# Design review: a minibinder against a clostridial DUF3848 protein

The target was a DUF3848 domain-containing protein from Clostridia.

Target sequence: MRQKIQEELKQEVIKKIYQEFKDYRRNLRNESSSNLIAEAYKIETFSSLYEVLMEKSTQLSDVALLNLLNMGTGILEGLYEKWLGVKDSSYVELENYVEHELDELEGYGLSEVI

Starting binder sequence: SDLDLYMGSLRVAKNAWYHGEVTIESPPLAAFLLEFIRAVVADAGDPSLVVTPEAIRDPEFLKRFWTLMRRHGKEKARRIARGEEPANQ

The two are predicted to dock like this:
Amino acid sequence: MRQKIQEELKQEVIKKIYQEFKDYRRNLRNESSSNLIAEAYKIETFSSLYEVLMEKSTQLSDVALLNLLNMGTGILEGLYEKWLGVKDSSYVELENYVEHELDELEGYGLSEVI
Amino acid sequence: SDLDLYMGSLRVAKNAWYHGEVTIESPPLAAFLLEFIRAVVADAGDPSLVVTPEAIRDPEFLKRFWTLMRRHGKEKARRIARGEEPANQ
């Protein structure tokens, strides 16, 4: 029973992330080549965040899954905005950043503002 | 679509970075990739990267481009987020 509920939570989180990425790509389809080039970093970072999150979501606890489902903003957008504030990205790999943020969802100090 | 060509361009550069391989599957992708790299290099103001049709097929050139795009792109995104630069200018 609990394993089936956890699997359903995983599927809902995957669906939420997938829909956010799909909507982001849909919004880009009407952009000019000039605008796409200007947003190259965000587009690449979103794609990388999506790949890492989809991989890591299969390993998350119920608490982390529920916190992701309850985020008031988009999961990708929130992680991206916080990532921009991380000093010196040459020393912090994006995958390690995502692991840290997901670990924070397990404990106190996480907020729905991500 | 332009988004598909854009995503393909990123994939070409990423494959060069991680695998040292360059595969450009179509002439439309090659043309788009060339213009994309030219635009990024021009925005970064990096005279050391000479962008030619031949260069975009060289994995070492693409590795240098990948590094430039990520470093320049993150700094530009930070300036935009801080209100120091318009997002689409």
């Amino acid at each position: 029973m609990r394993q089936k509920i956890q699997e359903e939570l995983k599927q809902e989180v995957i669906k939420k992330i997938y829909q956010e990425f799909k909507d982001y790509r849909r919004n880009l389809r009407n952009e000019s080549s000039s605008n796409l080039i200007a947003e190259a970093y965000k587009i690449e970072t979103f794609s990388s965040l999506y790949e890492v999150l989809m991989e890591k979501s299969t390993q998350l606890s119920d608490v982390a899954l529920l916190n992701l489902l309850n985020m008031g903003t988009g999961i990708l957008e929130g992680l991206y905005e916080k990532w921009l504030g991380v000093k010196d990205s040459s020393y912090v790999e994006l995958e390690n950043y995502v692991e840290h943020e997901l670990d924070e969802l397990e404990g106190y100090g996480l907020s729905e503002v991500i | 679509s332009d988004l598909d060509l854009y995503m393909g361009s990123l994939r070409v550069a990423k494959n060069a970075w991680y695998h040292g391989e360059v595969t450009i599957e179509s002439p439309p992708l090659a043309a788009f990739l060339l213009e994309f790299i030219r635009a990024v290099v021009a925005d970064a103001g990096d005279p050391s990267l000479v962008v030619t049709p031949e260069a975009i097929r060289d994995p070492e050139f693409l590795k240098r481009f990948w590094t430039l795009m990520r470093r320049h792109g993150k700094e530009k995104a930070r300036r935009i987020a801080r209100g120091e630069e318009p997002a689409n200018q």

Every structure and binding outcome described here was computed, and none was measured experimentally.

## 1. S1F and A87P

The first design combined S1F and A87P, in loops at opposite ends of the binder, and predicted binding was unchanged. Binder S1 had no stable partner, whereas F1 lay against target S33 and L36. P87 gave up the faint contact that A87 had made with target A38. The added packing brought no net benefit in this pairing, and the starting binder remained the parent sequence.

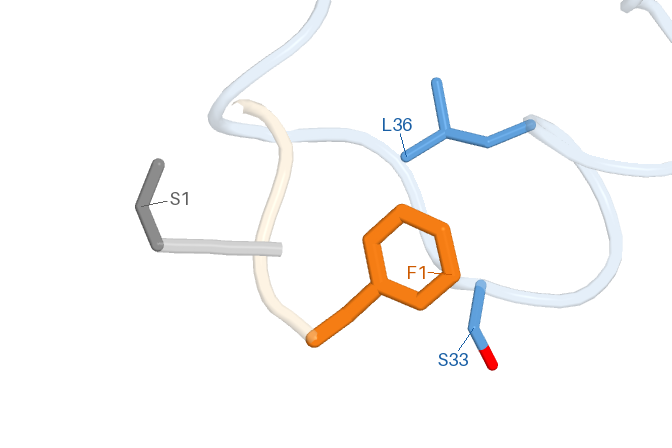
S1F near target S33 and L36, with the old binder overlaid on the new pose, the old side chain gray, the new one orange and target residues blue. Dashes in these pictures mark polar contacts in a single prediction; the discussion ignores those that don't recur across predictions.

## 2. M69F

With M69F alone, in binder helix 3, the design ranked far higher. The methionine had made no consistent contact, but the phenylalanine packed against target A40, Y41 and E44. A broad, rigid ring probably filled this surface better than a flexible chain could.

Elsewhere, binder Y6 gained packing with target I37 and a hydrogen bond to the backbone of target S33, while binder Y18 formed a hydrogen bond to target E93. This design became the parent sequence.

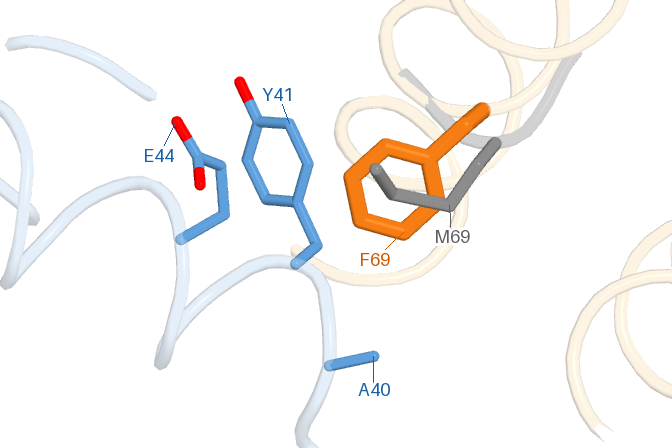
M69F beside target A40, Y41 and E44.

## 3. L10K and F69H

Pairing L10K in helix 1 with F69H in helix 3 was predicted to be strongly deleterious. Binder K10 packed against target E44 as the leucine had, without forming a salt bridge. Binder H69 still reached target A40 and hydrogen-bonded to E44, but no longer packed against Y41 or E44. Both substitutions put polar groups where hydrophobic ones had been, which may explain the drop, although their effects could not be separated. Neither was kept.

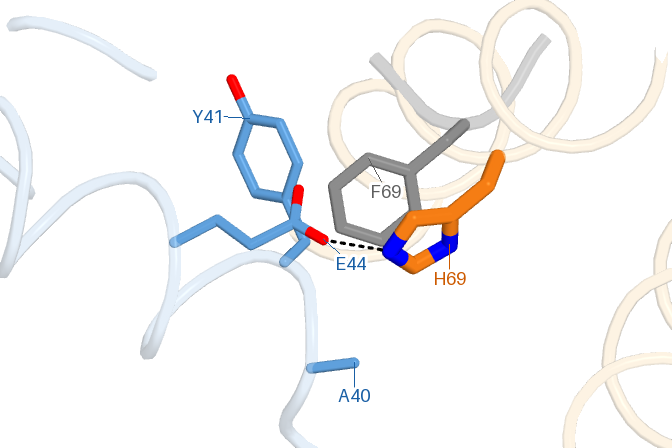
F69H with target A40, Y41 and E44.

## 4. K74Q

The single substitution K74Q, in helix 3, reduced predicted binding. In the parent sequence, K74 packed against target Y41, W83 and L84, hydrogen-bonded to the backbone of W83 and V86, and formed a salt bridge with D88. Glutamine retained only the Y41 packing and added a hydrogen bond to target S89. Salt bridges from binder R70 to target E93 and binder R78 to target D88 also disappeared.

Lysine, which was retained, appeared to suit this site by pairing a long nonpolar stem with a positive tip for the backbone carbonyls and nearby acid.

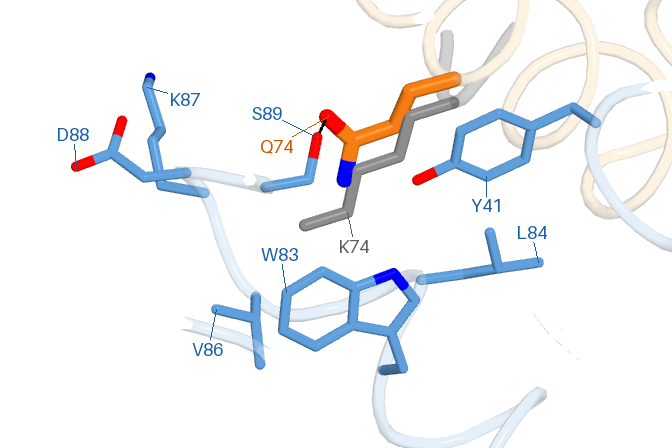
K74Q among target Y41, W83, L84, V86, D88 and S89.

## 5. K74Y and A81F

A design carrying K74Y and A81F, both in helix 3, ranked lower than the parent sequence. Binder Y74 preserved the packing with target Y41, W83 and L84 and the backbone bond to W83, and also reached S90. However, it lost the bond to target V86 and the salt bridge with D88. Binder F81 covered target E81 and L84, where alanine had only grazed L84. Extra aromatic surface seemingly did not make up for the lysine's polar interactions, and both substitutions were dropped.

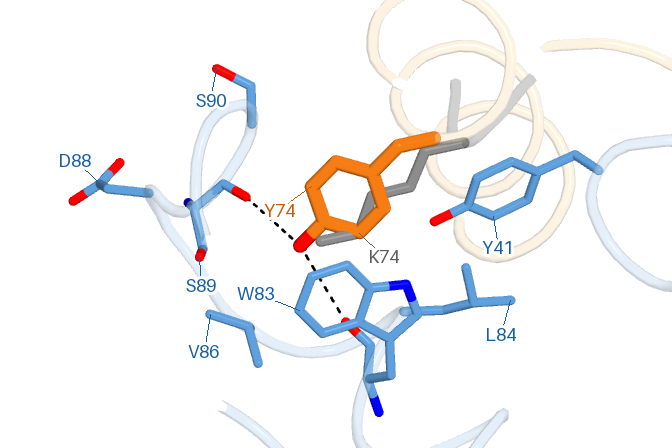
K74Y near target Y41, W83, L84, V86, D88 and S90.

## 6. D4W and L10F

Together, the helix 1 substitutions D4W and L10F improved predicted binding. Binder L10 had packed only against target E44, while the larger F10 also spanned A40 and I43. Binder D4 had brushed target R25, and W4 found no lasting partner. Meanwhile, binder Y6 traded target S33 and I37 for A40 and I43.

Fuller coverage of this hydrophobic patch was a plausible cause, but an indirect effect of W4 could not be excluded. Both substitutions entered the parent sequence.

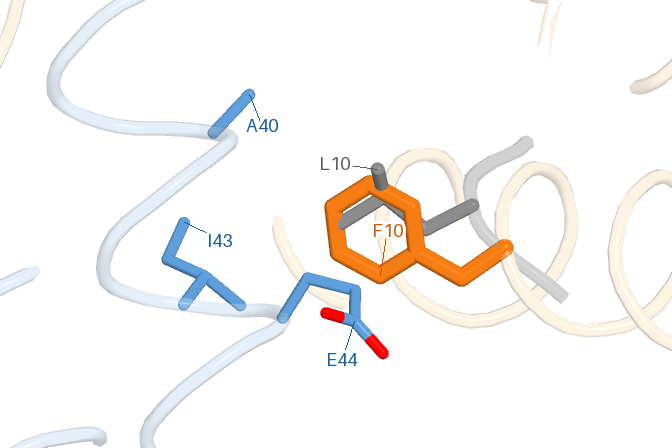
L10F beside target A40, I43 and E44.

## 7. L3K and R78P

With L3K in helix 1 and R78P in helix 3, the design ranked far lower. Binder L3 had rested against target R25 and I43; K3 instead met L28 and formed a salt bridge with E39. Binder P78 scarcely reached target L84, losing the arginine's hydrogen bond to that backbone and its salt bridge with D88. Binder K74 also lost its bridge to target D88.

Proline lacks a backbone amide hydrogen and may have distorted helix 3, though the new charge at position 3 could also have contributed. The parent sequence stood.

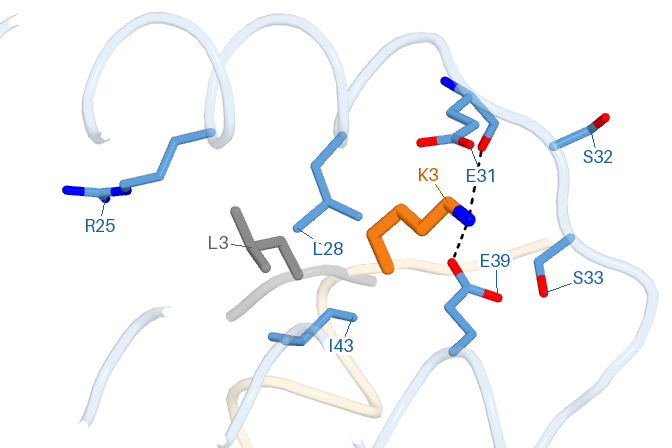
L3K with target residues including R25, L28, E39 and I43.

## 8. K74Y and A87H

K74Y in helix 3, this time with A87H in the C-terminal loop, greatly reduced predicted binding. Binder Y74 packed against target Y41, W83 and L84 and bonded to the V86 backbone, but lacked the W83 hydrogen bond and D88 salt bridge. Binder H87 turned a marginal contact with target N35 into a backbone hydrogen bond. The binder also shifted, and its Y6 left target A40 and I43. Loss of the lysine's charge was again a likely contributor, and the design was set aside.

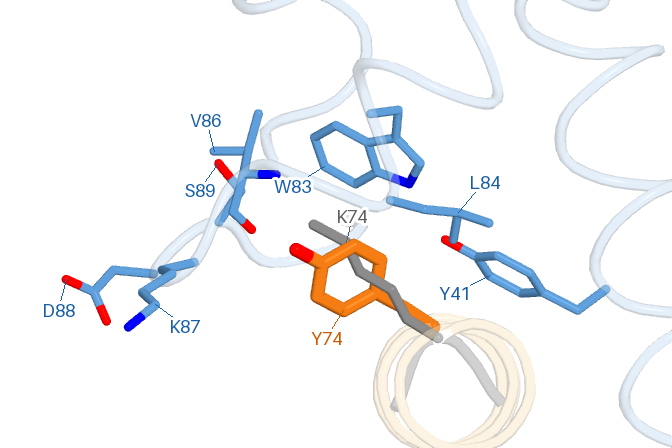
K74Y among target Y41, W83, L84, V86 and D88.

## 9. S1E and K74Y

Combining S1E at the N-terminus with K74Y in helix 3 was predicted to be highly deleterious. The binder could not be placed reliably on the target, so no new contacts could explain the result. Binder S1 had made no regular contact, whereas K74 had been extensively engaged, which made K74Y the likelier cause without isolating it. Neither substitution was carried forward.

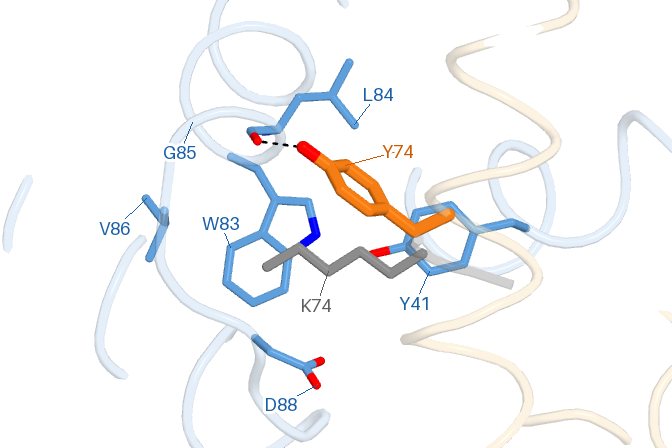
K74Y with target Y41, W83, L84, G85, V86 and D88.

## 10. R78N

On its own, R78N in helix 3 was predicted to be neutral. Asparagine kept the hydrogen bond to the backbone of target L84 and packed against that residue, but gave up the salt bridge with target D88. That bridge therefore seemed dispensable here, suggesting that its loss alone did not account for design 7. The parent sequence kept R78.

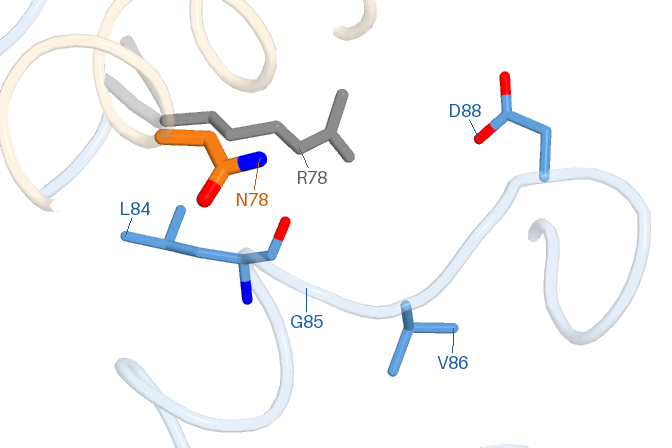
R78N near target L84, G85, V86 and D88.

## 11. W66R and K76Q

Two helix 3 substitutions, W66R and K76Q, gave a design that ranked much lower. Binder W66 had packed against target E44 and binder K76 against target I37, and neither replacement held a contact. In particular, R66 did not pair with target E44 despite its opposite charge. Binder F10 also lost target I43, while binder F36 replaced D43 against target I37. Lost packing probably mattered, but neither substitution could be singled out, and both were discarded.

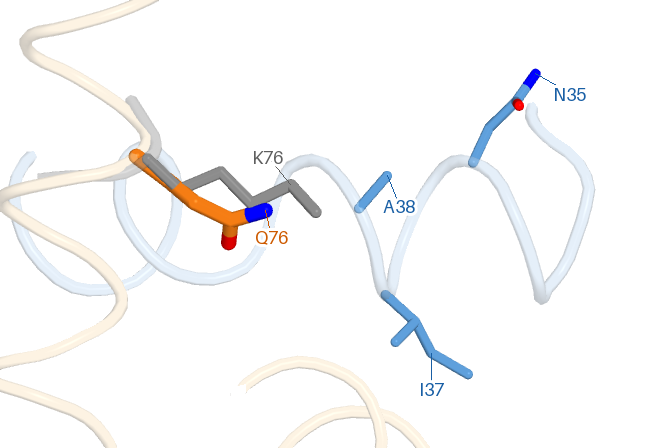
K76Q beside target N35, I37 and A38.

## 12. Y6L and F10L

Y6L and the reversion F10L, both in helix 1, were jointly predicted to be beneficial. Binder L6 kept the tyrosine's packing with target L36 and A40 but not I43, and binder L10 withdrew from target A40 and I43 to touch only E44. In exchange, binder L3 gained target L28 and L36, and binder M7 gained target R25. Binder D43 and K76 left target I37.

The smaller side chains may have let the start of helix 1 settle more closely. Given design 6, the preferred size at position 10 may depend on its neighbors. This design became the parent sequence.

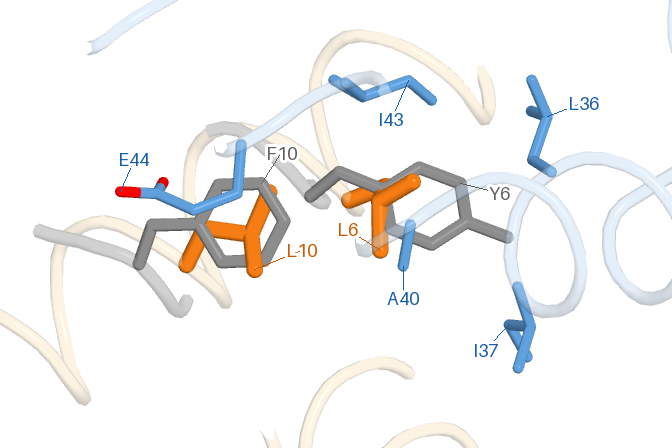
Y6L and F10L with target L36, I37, A40, I43 and E44.

## 13. F32K and W66K

Introducing F32K in helix 2 and W66K in helix 3 reduced predicted binding. Binder F32 had lain against target S33 and I37, and binder W66 against target E44; neither lysine engaged the target consistently. The binder moved, and its L10 and K14 lost their packing with target E44. Flexible, charged chains appeared to be poor replacements for at least one of these rings, and the parent sequence was retained.

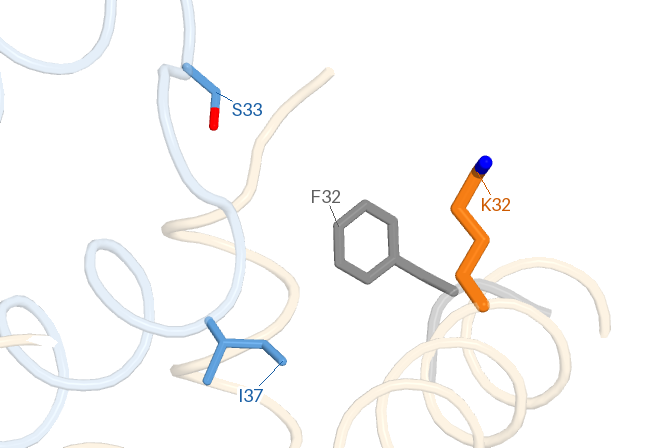
F32K near target S33 and I37.

## 14. L10G and Q89N

The design with L10G in helix 1 and Q89N at the C-terminus ranked far lower. Glycine lost the leucine's packing with target E44 and only skimmed E51, while binder residue 89 had no persistent contact in either form. The pose changed, bringing binder W4 onto target L28 and I43 as binder L3 left target R25 and L28. L10G was the more probable cause, since glycine removes side-chain packing and tends to destabilize helices. Both substitutions were rejected.

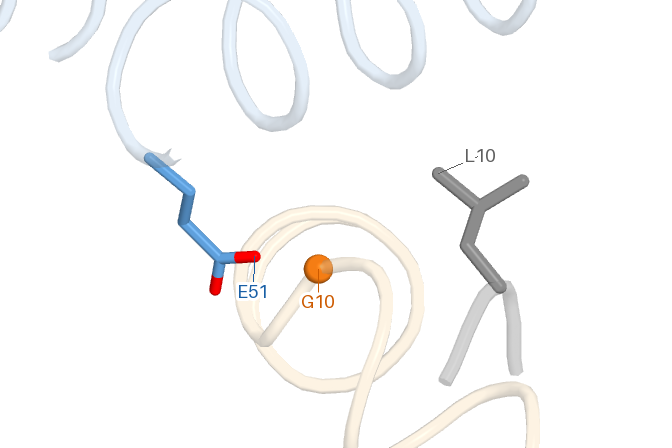
L10G near target E51, with the old binder overlaid on the new pose.

## 15. P47D and N88E

The loop substitutions P47D and N88E left predicted binding unchanged. Binder position 47 had no settled contact before or after, and E88 lost the hydrogen bond from N88 to target N35. That peripheral bond apparently contributed little. The parent sequence stayed as it was.

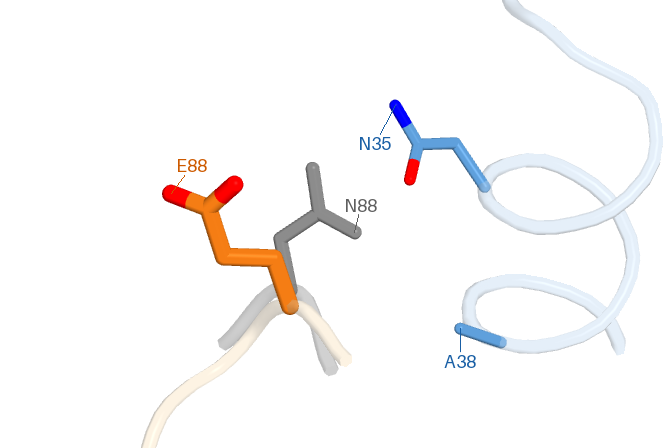
N88E beside target N35 and A38.

## 16. F32H

With F32H in helix 2, the design ranked about level with the parent sequence. Histidine only grazed target S33, where phenylalanine had packed against S33 and I37. Binder M7 also lost target R25, and binder E35 its hydrogen bond to target S33. This tolerance pointed toward W66K as the larger problem in design 13, although lysine at position 32 might be more disruptive than histidine. F32H was not adopted.

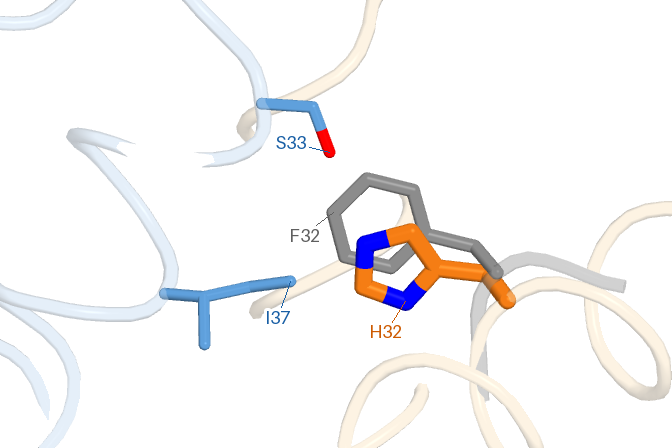
F32H with target S33 and I37.

## The highest-ranked design and what the predictions favor

Design 12 was the best overall and ranked far higher than the start, with a confidently predicted interface. It differed from the starting binder by D4W, Y6L and M69F.

Final binder sequence: SDLWLLMGSLRVAKNAWYHGEVTIESPPLAAFLLEFIRAVVADAGDPSLVVTPEAIRDPEFLKRFWTLFRRHGKEKARRIARGEEPANQ

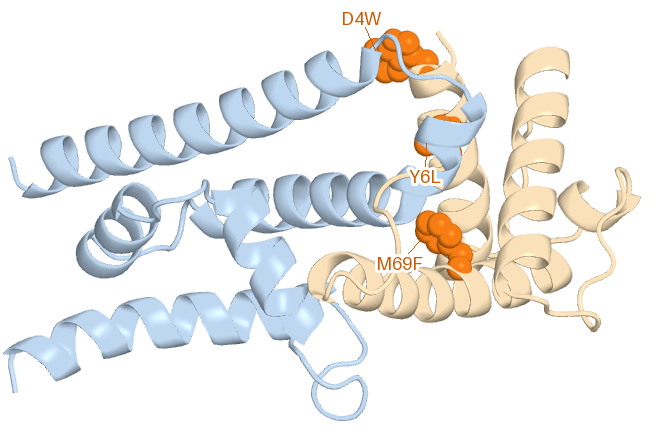
The final complex, with the target pale blue, the binder pale orange and side chains that differ from the start as orange spheres.

The predictions most clearly favor two anchors on binder helix 3, each supported by a single substitution. Position 69 favors phenylalanine against target A40, Y41 and E44. Position 74 favors lysine, which packs along target Y41, W83 and L84 while reaching backbone carbonyls and D88. Every design with glutamine or tyrosine there ranked lower.

Paired substitutions give less certain support to a hydrophobic face on binder helix 1, where L3, L6 and L10 meet target R25, L28, L36, A40 and E44. They also support keeping binder W66. Although target E44 is acidic and pairs with binder K14, the predictions favor nonpolar packing around it over added positive charge at binder positions 10 and 66.

The binder's loop positions appear more forgiving, and the models tolerate histidine at 32 and asparagine at 78. Glycine at 10 and proline at 78 each accompanied a large predicted loss, so the predictions favor keeping such helix-breaking residues out of the contacting helices.